# Variants of a minibinder against a D-Ala-D-Ala carboxypeptidase family metallohydrolase

The surface covered by this binder ran from an exposed strand edge, across nonpolar strand side chains and neighbouring loops, to a polar patch near the target's N-terminus. The target was a D-Ala-D-Ala carboxypeptidase family metallohydrolase from Pseudomonadota, and the 79-residue minibinder met it mainly with two helices and a short strand.

Target sequence: MNLSDHFTLSELTRSDTAARYAIRNVPDAAGIDKLRNLCQRVLEPVRAHYGRAVVVNSGYRSPALNAKIPGSSNTSQHTLCEAVDFEVPGIANGTVAAWVRDNLDFDQLILEAYTPGDPSSGWVHVSWRAAGRRGRKGQGGVLTMQRRRDAAGKLRTVYLPGLVQA

Starting binder sequence: QFVSQPIIDRIFDEIEAFQAATAGDPGGAEAASRKAFVVPDPGEDERWAAAMAEQRRQRRSNRLAAGRPEDHPVMRKFR

A model of the two together, with the target as the first chain:
Amino acid sequence: MNLSDHFTLSELTRSDTAARYAIRNVPDAAGIDKLRNLCQRVLEPVRAHYGRAVVVNSGYRSPALNAKIPGSSNTSQHTLCEAVDFEVPGIANGTVAAWVRDNLDFDQLILEAYTPGDPSSGWVHVSWRAAGRRGRKGQGGVLTMQRRRDAAGKLRTVYLPGLVQA
Amino acid sequence: QFVSQPIIDRIFDEIEAFQAATAGDPGGAEAASRKAFVVPDPGEDERWAAAMAEQRRQRRSNRLAAGRPEDHPVMRKFR
Repeated sequence: MNLSDHFTLSELTRSDTAARYAIRNVPDAAGIDKLRNLCQRVLEPVRAHYGRAVVVNSGYRSPALNAKIPGSSNTSQHTLCEAVDFEVPGIANGTVAAWVRDNLDFDQLILEAYTPGDPSSGWVHVSWRAAGRRGRKGQGGVLTMQRRRDAAGKLRTVYLPGLVQA
Repeated sequence: QFVSQPIIDRIFDEIEAFQAATAGDPGGAEAASRKAFVVPDPGEDERWAAAMAEQRRQRRSNRLAAGRPEDHPVMRKFR
């Protein structure tokens, strides 16, 4: 099933974890429409800008699948067909995130699991909601997620406003 | 996404409120841009290790799938 010119339902729902646990990961008709919207508003513009394949790492996650994904929250926008994690091979994740920040409307843009100095680390997380968007014209909605050592030397997950690549 | 959506929404709300409260105050606006939000999450290291292992497996699988002819971006352009 094609969601858009270059993206299929299969690649927005594919999960090795779902296959391993025999979990059905198929959205309902309303969810499929939301995924079409993500493809049109986010994935297709990114693909067109770079002229390169966009690799979708995660799209829709059913509640059952999401519960099996290590480190995933049970209230993730992926369970609502509102979020996609992706990368553009050959282009730094921070560069792609900066282009999305400056050119697209979105609810959340998170440069997730980013290691400063490693341009291929992490991934780009973008969400979109019909109800409202924080990003681009709202000039918000952007975070960087990093692991940082605290004063005791223990790694902690932190969220920083904006894109922080250094 | 490692934290719940309500936590993410709260972080965004705090950023917006701080920016609004410090409008016209350059020192406050600069401080807001540097604020780090530490996630309080017991068991974070084990959960992180598992999450990163899962992402590496999924990334490898997705890249191998993208190399197949029926999934190749060029082939999709002809539909």

All structures and binding effects here were computed, and experiments might show something different. Each mutant was built on and compared with the reference, the best design up to that point.

1. The binder was modified by Ala65 to Ile, and its predicted affinity held steady. The alanine, on helix 3, had only grazed target Arg14. Isoleucine rested against it more fully, but contacts with target Val158 and His6 were lost elsewhere.

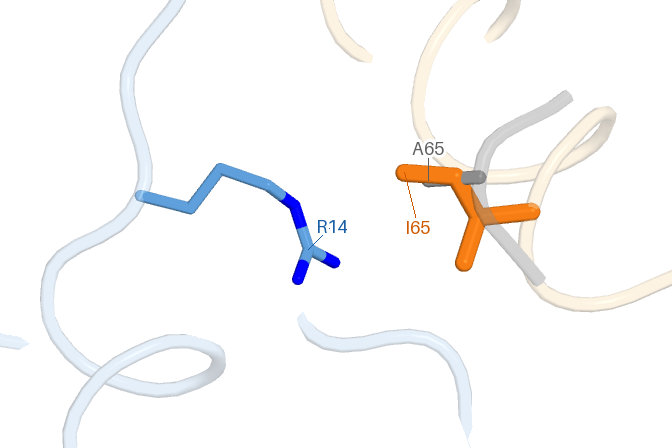
Ala65 to Ile beside target Arg14, with the old side chain in gray, the new one in orange and the target in blue. These views use one predicted model apiece and draw its polar contacts as dashes; a bond that most other predictions lack is treated as absent in the text.

2. Against the reference, the mutant combining Glu44 to Lys and Arg79 to Asn ranked about equally for predicted binding. Lysine gave up the helix 3 glutamate's salt bridge to target Arg147 and its hydrogen bond to the target's Thr157 backbone, while the terminal asparagine just brushed target His6. New salt bridges from binder Asp13 and Glu16 to target Arg134 may have compensated.

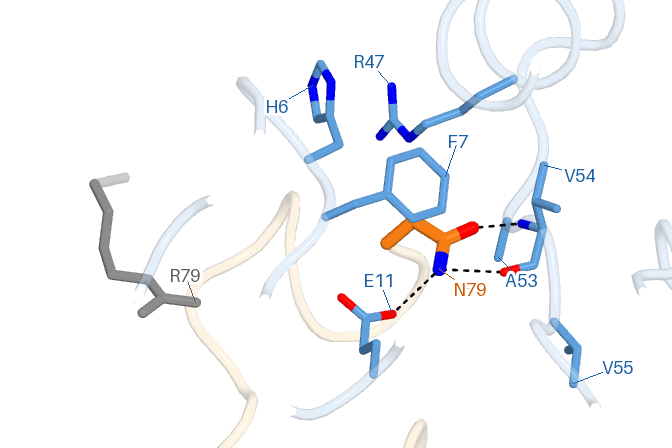
Arg79 to Asn, with the old binder laid onto the new pose, near target residues including His6, Phe7 and Glu11.

3. In the Gln55 to Val mutant, the modelled interaction was preserved. Both side chains lay against target Trp123 from helix 3, suggesting that this contact did not need the glutamine's amide.

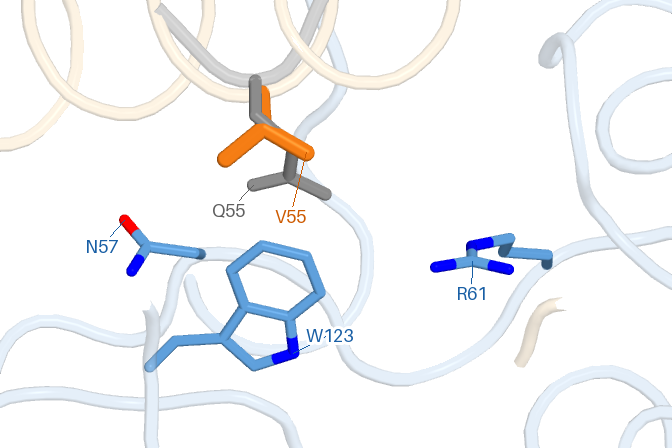
Gln55 to Val, with target Asn57, Arg61 and Trp123.

4. Predicted affinity after Phe12 to His and Met52 to Ile was essentially unchanged. On helix 1, the phenylalanine had sat among target Gln108, Arg134, Gly141, Val142 and Leu143. Histidine kept most of these neighbours and hydrogen-bonded to Gln108. On helix 3, isoleucine retained the methionine's contact with target Ala113 but no longer reached Trp123.

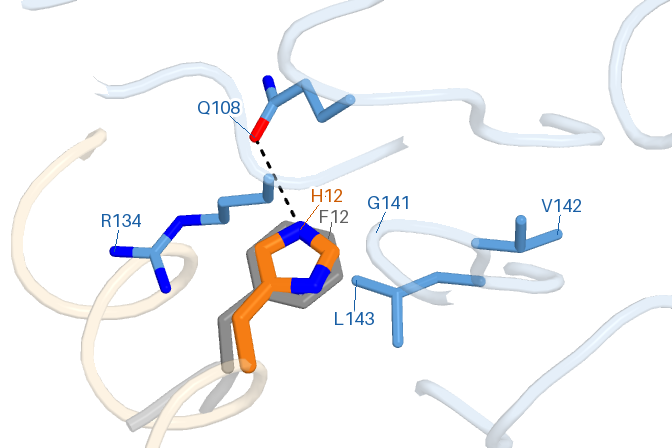
Phe12 to His among target Gln108, Arg134, Gly141, Val142 and Leu143.

5. Changing Arg76 to Trp left an equally good binder in the prediction. The arginine, on helix 4, had formed a salt bridge with target Glu11, whereas tryptophan found no lasting partner. That ion pair apparently contributed little.

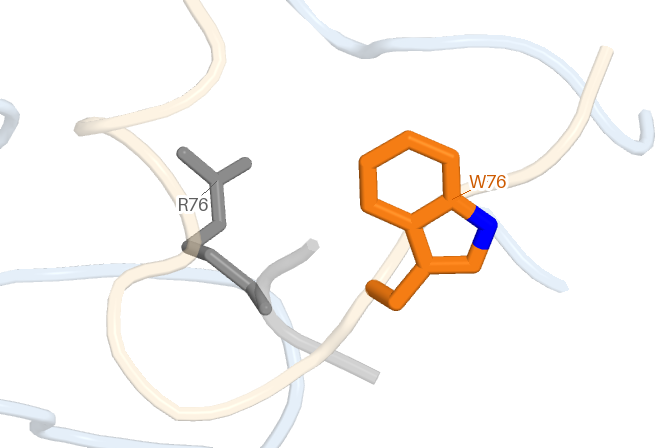
Arg76 to Trp, with the old binder superimposed on the new pose.

6. According to the prediction, Ile15 to Arg made the binder worse at holding the target. The isoleucine had made a nonpolar contact from helix 1 to target Pro161. A long, charged side chain plausibly suited that spot poorly, but the mutant could not be placed reliably, so its contacts could not confirm this.

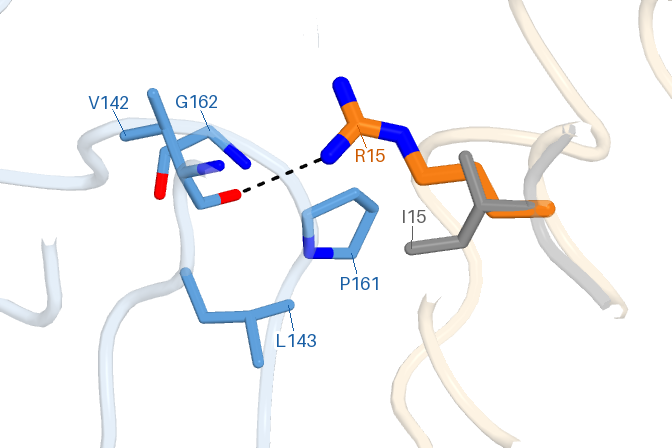
Ile15 to Arg, with target Val142, Leu143, Pro161 and Gly162.

7. With Arg76 to His, the binder's computed affinity stayed level. Like tryptophan, histidine lost the salt bridge to target Glu11 and put nothing stable in its place, another sign that the pair was dispensable.

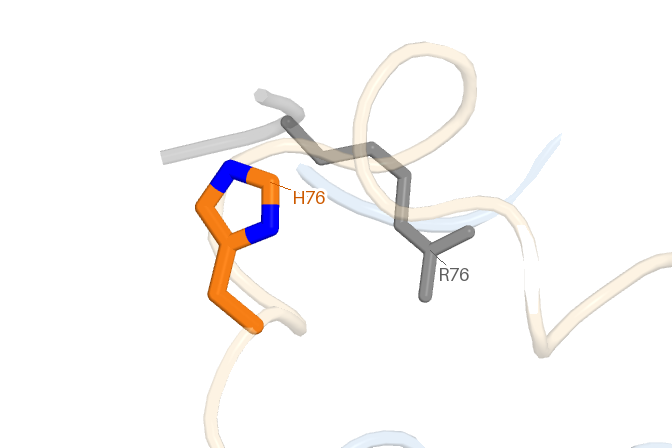
Arg76 to His, with the old binder laid onto the new pose.

8. Compared with the reference, still the starting design, Phe12 to Asn ranked about the same for predicted binding. The smaller residue let go of target Gly141, Val142 and Leu143, but stayed against Arg134 and hydrogen-bonded to Gln108. Binder Asp13 and Glu16 also paired with target Arg134, so polar contacts may have made up for the missing ring.

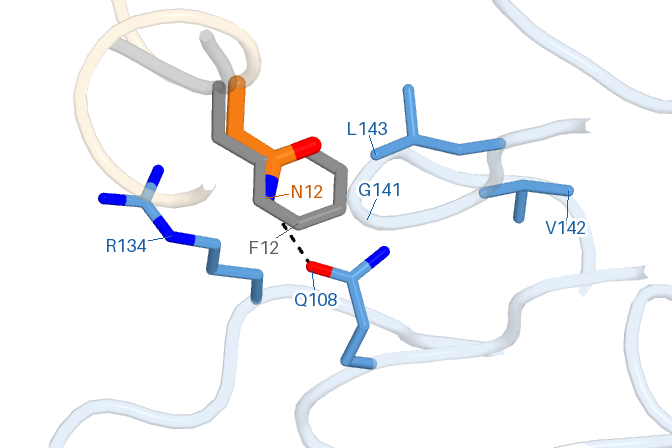
Phe12 to Asn, with target Gln108, Arg134, Gly141, Val142 and Leu143.

9. In the Ala51 to Tyr mutant, the predicted interaction was greatly strengthened. From helix 3, alanine had touched only target Pro70, whereas tyrosine reached the target's loop residues Gly71 and Ser72 and its strand residue Trp123. The large ring probably filled space between loop and strand that a methyl group could not. Elsewhere, binder Phe2 lost its contacts with target Gly71, Trp123 and Met145, while helix 1 gained contacts with target Ile110 and Gln108. This mutant became the reference.

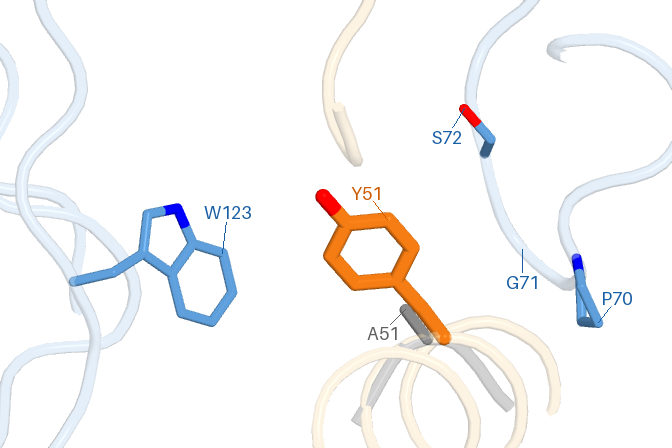
Ala51 to Tyr, with target Pro70, Gly71, Ser72 and Trp123.

10. Computed affinity after Trp48 to Glu turned out far lower. The tryptophan, on helix 3, had spanned target Ala113, Met145 and Arg147. Glutamate formed a salt bridge with Arg147 and a hydrogen bond to target Thr157, but left the two nonpolar residues behind, and the binder's N-terminus lost hydrogen bonds to target Ser73. A complementary charge seemed a poor substitute for the broad indole surface.

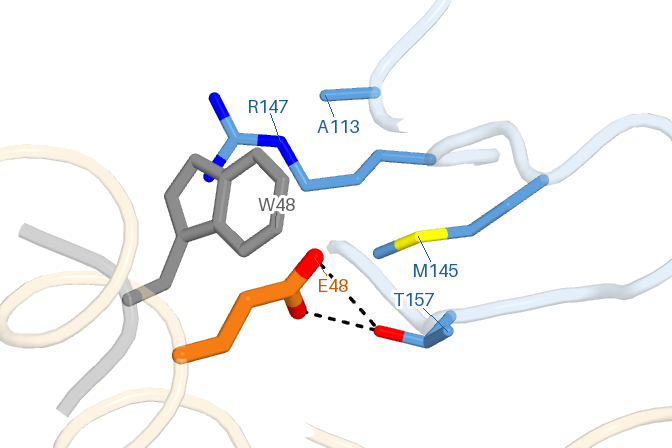
Trp48 to Glu, with target Ala113, Met145, Arg147 and Thr157.

11. Mutating Phe37 to Val gave a binder expected to be just as good. This strand residue lost its side-chain contacts with target Tyr159 and Pro161 but kept its backbone hydrogen bond to Tyr159. Valine suits a strand, and the backbone pairing probably mattered more than the ring.

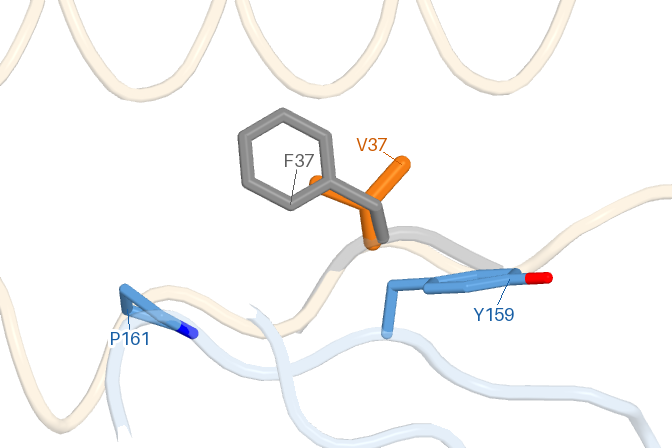
Phe37 to Val beside target Tyr159 and Pro161.

12. The prediction was that Trp48 to Pro made the binder much worse at holding the target. Proline still touched target Arg147 but, like glutamate, missed Ala113 and Met145, and hydrogen bonds to target Ser73 were again lost. Proline may also have disturbed the helix, though loss of the indole could account for both results.

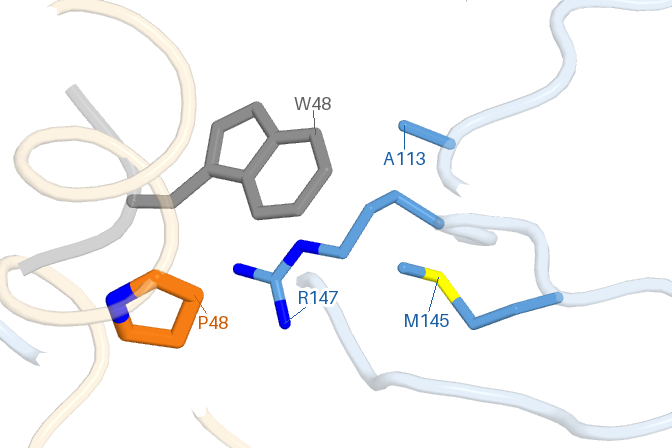
Trp48 to Pro, with target Ala113, Met145 and Arg147.

13. When the binder was altered by Arg59 to Lys, its modelled affinity held steady. Lysine kept both the salt bridge from helix 3 to target Glu87 and the hydrogen bond to the target's Gly122 backbone, and also leaned on Trp123. Either long, positive side chain appeared to serve.

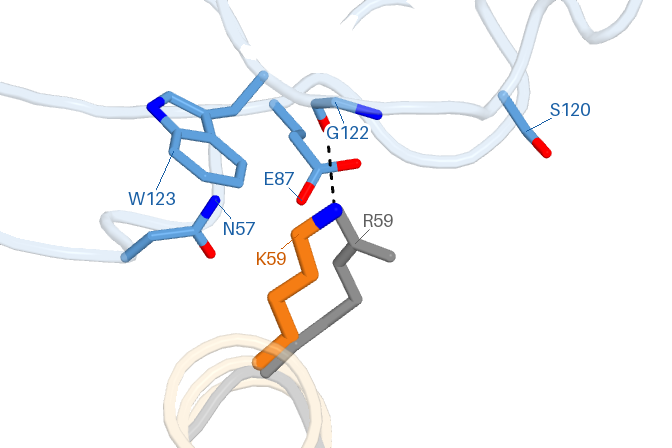
Arg59 to Lys, with target Asn57, Glu87, Ser120, Gly122 and Trp123.

14. Set against the reference, the mutant with Ala36 to Val and Asp41 to Leu ranked higher for predicted binding. Both positions lay in loops flanking the binder's strand. Alanine had skimmed target Tyr159 and Leu160, whereas valine settled against Val158 and Leu160. Position 41 merely traded a glancing contact with target Arg156 for one with Thr157, and binder Phe2 regained target Met145. Added nonpolar contact was a plausible cause, but neither mutation was tested alone. Both joined Tyr51 in the new reference.

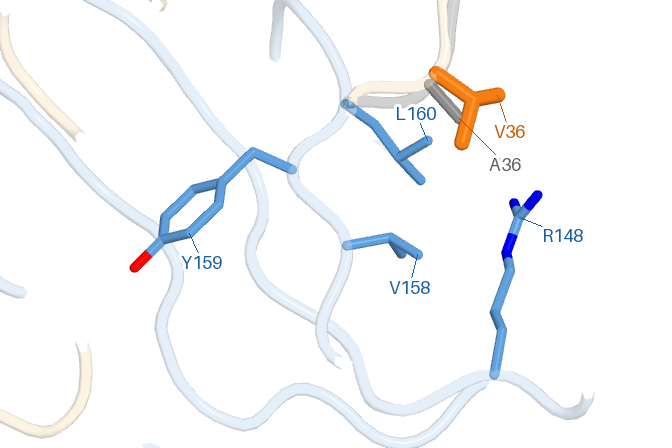
Ala36 to Val, with target Arg148, Val158, Tyr159 and Leu160.

15. When Trp48 to Glu was made in this reference, the modelled interaction was severely weakened. Glutamate again exchanged the contacts with target Ala113 and Met145 for polar bonds to Arg147 and Thr157. The two loop mutations evidently did not offset the missing tryptophan.

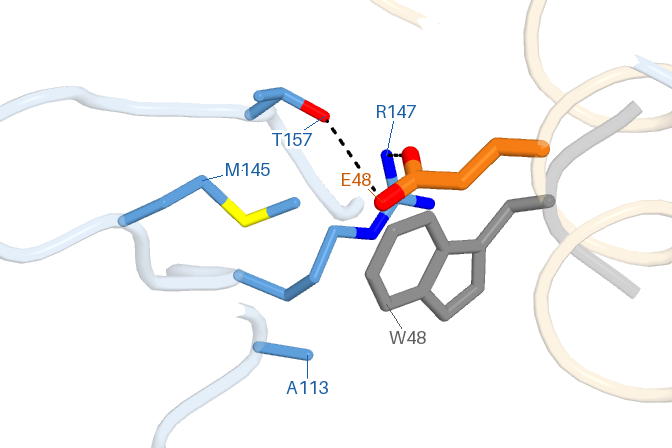
Trp48 to Glu among target Ala113, Met145, Arg147 and Thr157.

16. Predicted affinity following Asp45 to Glu was about the same. The aspartate, on helix 3, had formed salt bridges with target Arg147 and Lys154, while the longer glutamate made only marginal contact with Arg147. These bridges seemed to add little, perhaps because water competes well for such charges.

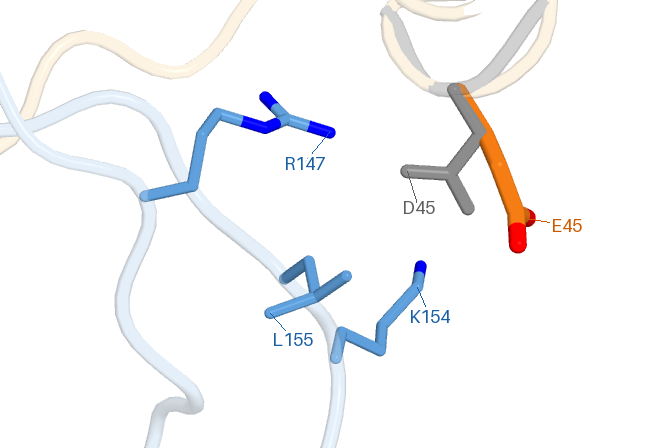
Asp45 to Glu, with target Arg147, Lys154 and Leu155.

17. Changing Arg68 to Phe produced a stronger predicted binder. The arginine, in the loop after helix 3, had no consistent partner, but phenylalanine lay against target Ala53 and Pro89, and binder Val74 also came to touch that proline. The ring probably extended the interface over a small nonpolar patch unsuited to a charge. The mutation was kept.

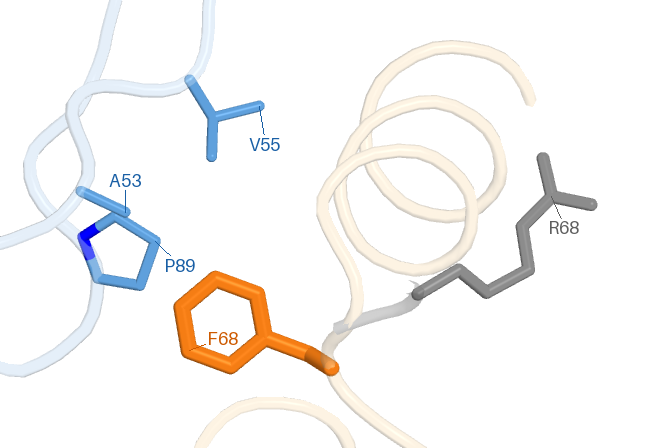
Arg68 to Phe, with the old binder laid onto the new pose, near target Ala53, Val55 and Pro89.

The best design overall carried Ala36 to Val, Asp41 to Leu, Ala51 to Tyr and Arg68 to Phe. It ranked far above the start for predicted binding, and its interface was modelled with confidence.

Final binder sequence: QFVSQPIIDRIFDEIEAFQAATAGDPGGAEAASRKVFVVPLPGEDERWAAYMAEQRRQRRSNRLAAGFPEDHPVMRKFR

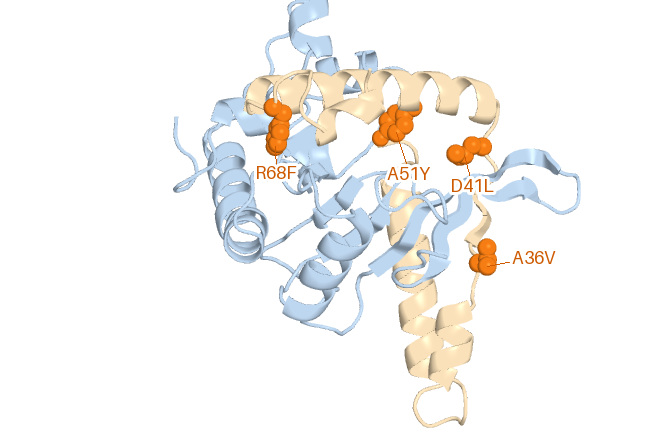
The whole final complex, with the target in pale blue, the binder in pale orange and the side chains that differ from the start as orange spheres.

Above all, the predictions favored two large aromatics on binder helix 3: Trp48 across target Ala113, Met145 and Arg147, and Tyr51 against target Gly71, Ser72 and Trp123. They also favored nonpolar side chains farther out, with binder Ile15 on target Pro161, binder Phe68 on target Ala53 and Pro89, and Val36 and Leu41, judged as a pair, flanking the binder's strand. That strand's backbone pairing and a positive residue at binder position 59, facing target Glu87, persisted in the best design, though neither was directly tested by removal.

Binder positions 12, 37, 45, 55, 65 and 76 tolerated the replacements tried, as did 44, 52 and 79 within double mutants, and several salt bridges appeared expendable. The changes to avoid, on these predictions, were arginine at position 15 and glutamate or proline in place of Trp48, even where the exchange offered a new salt bridge.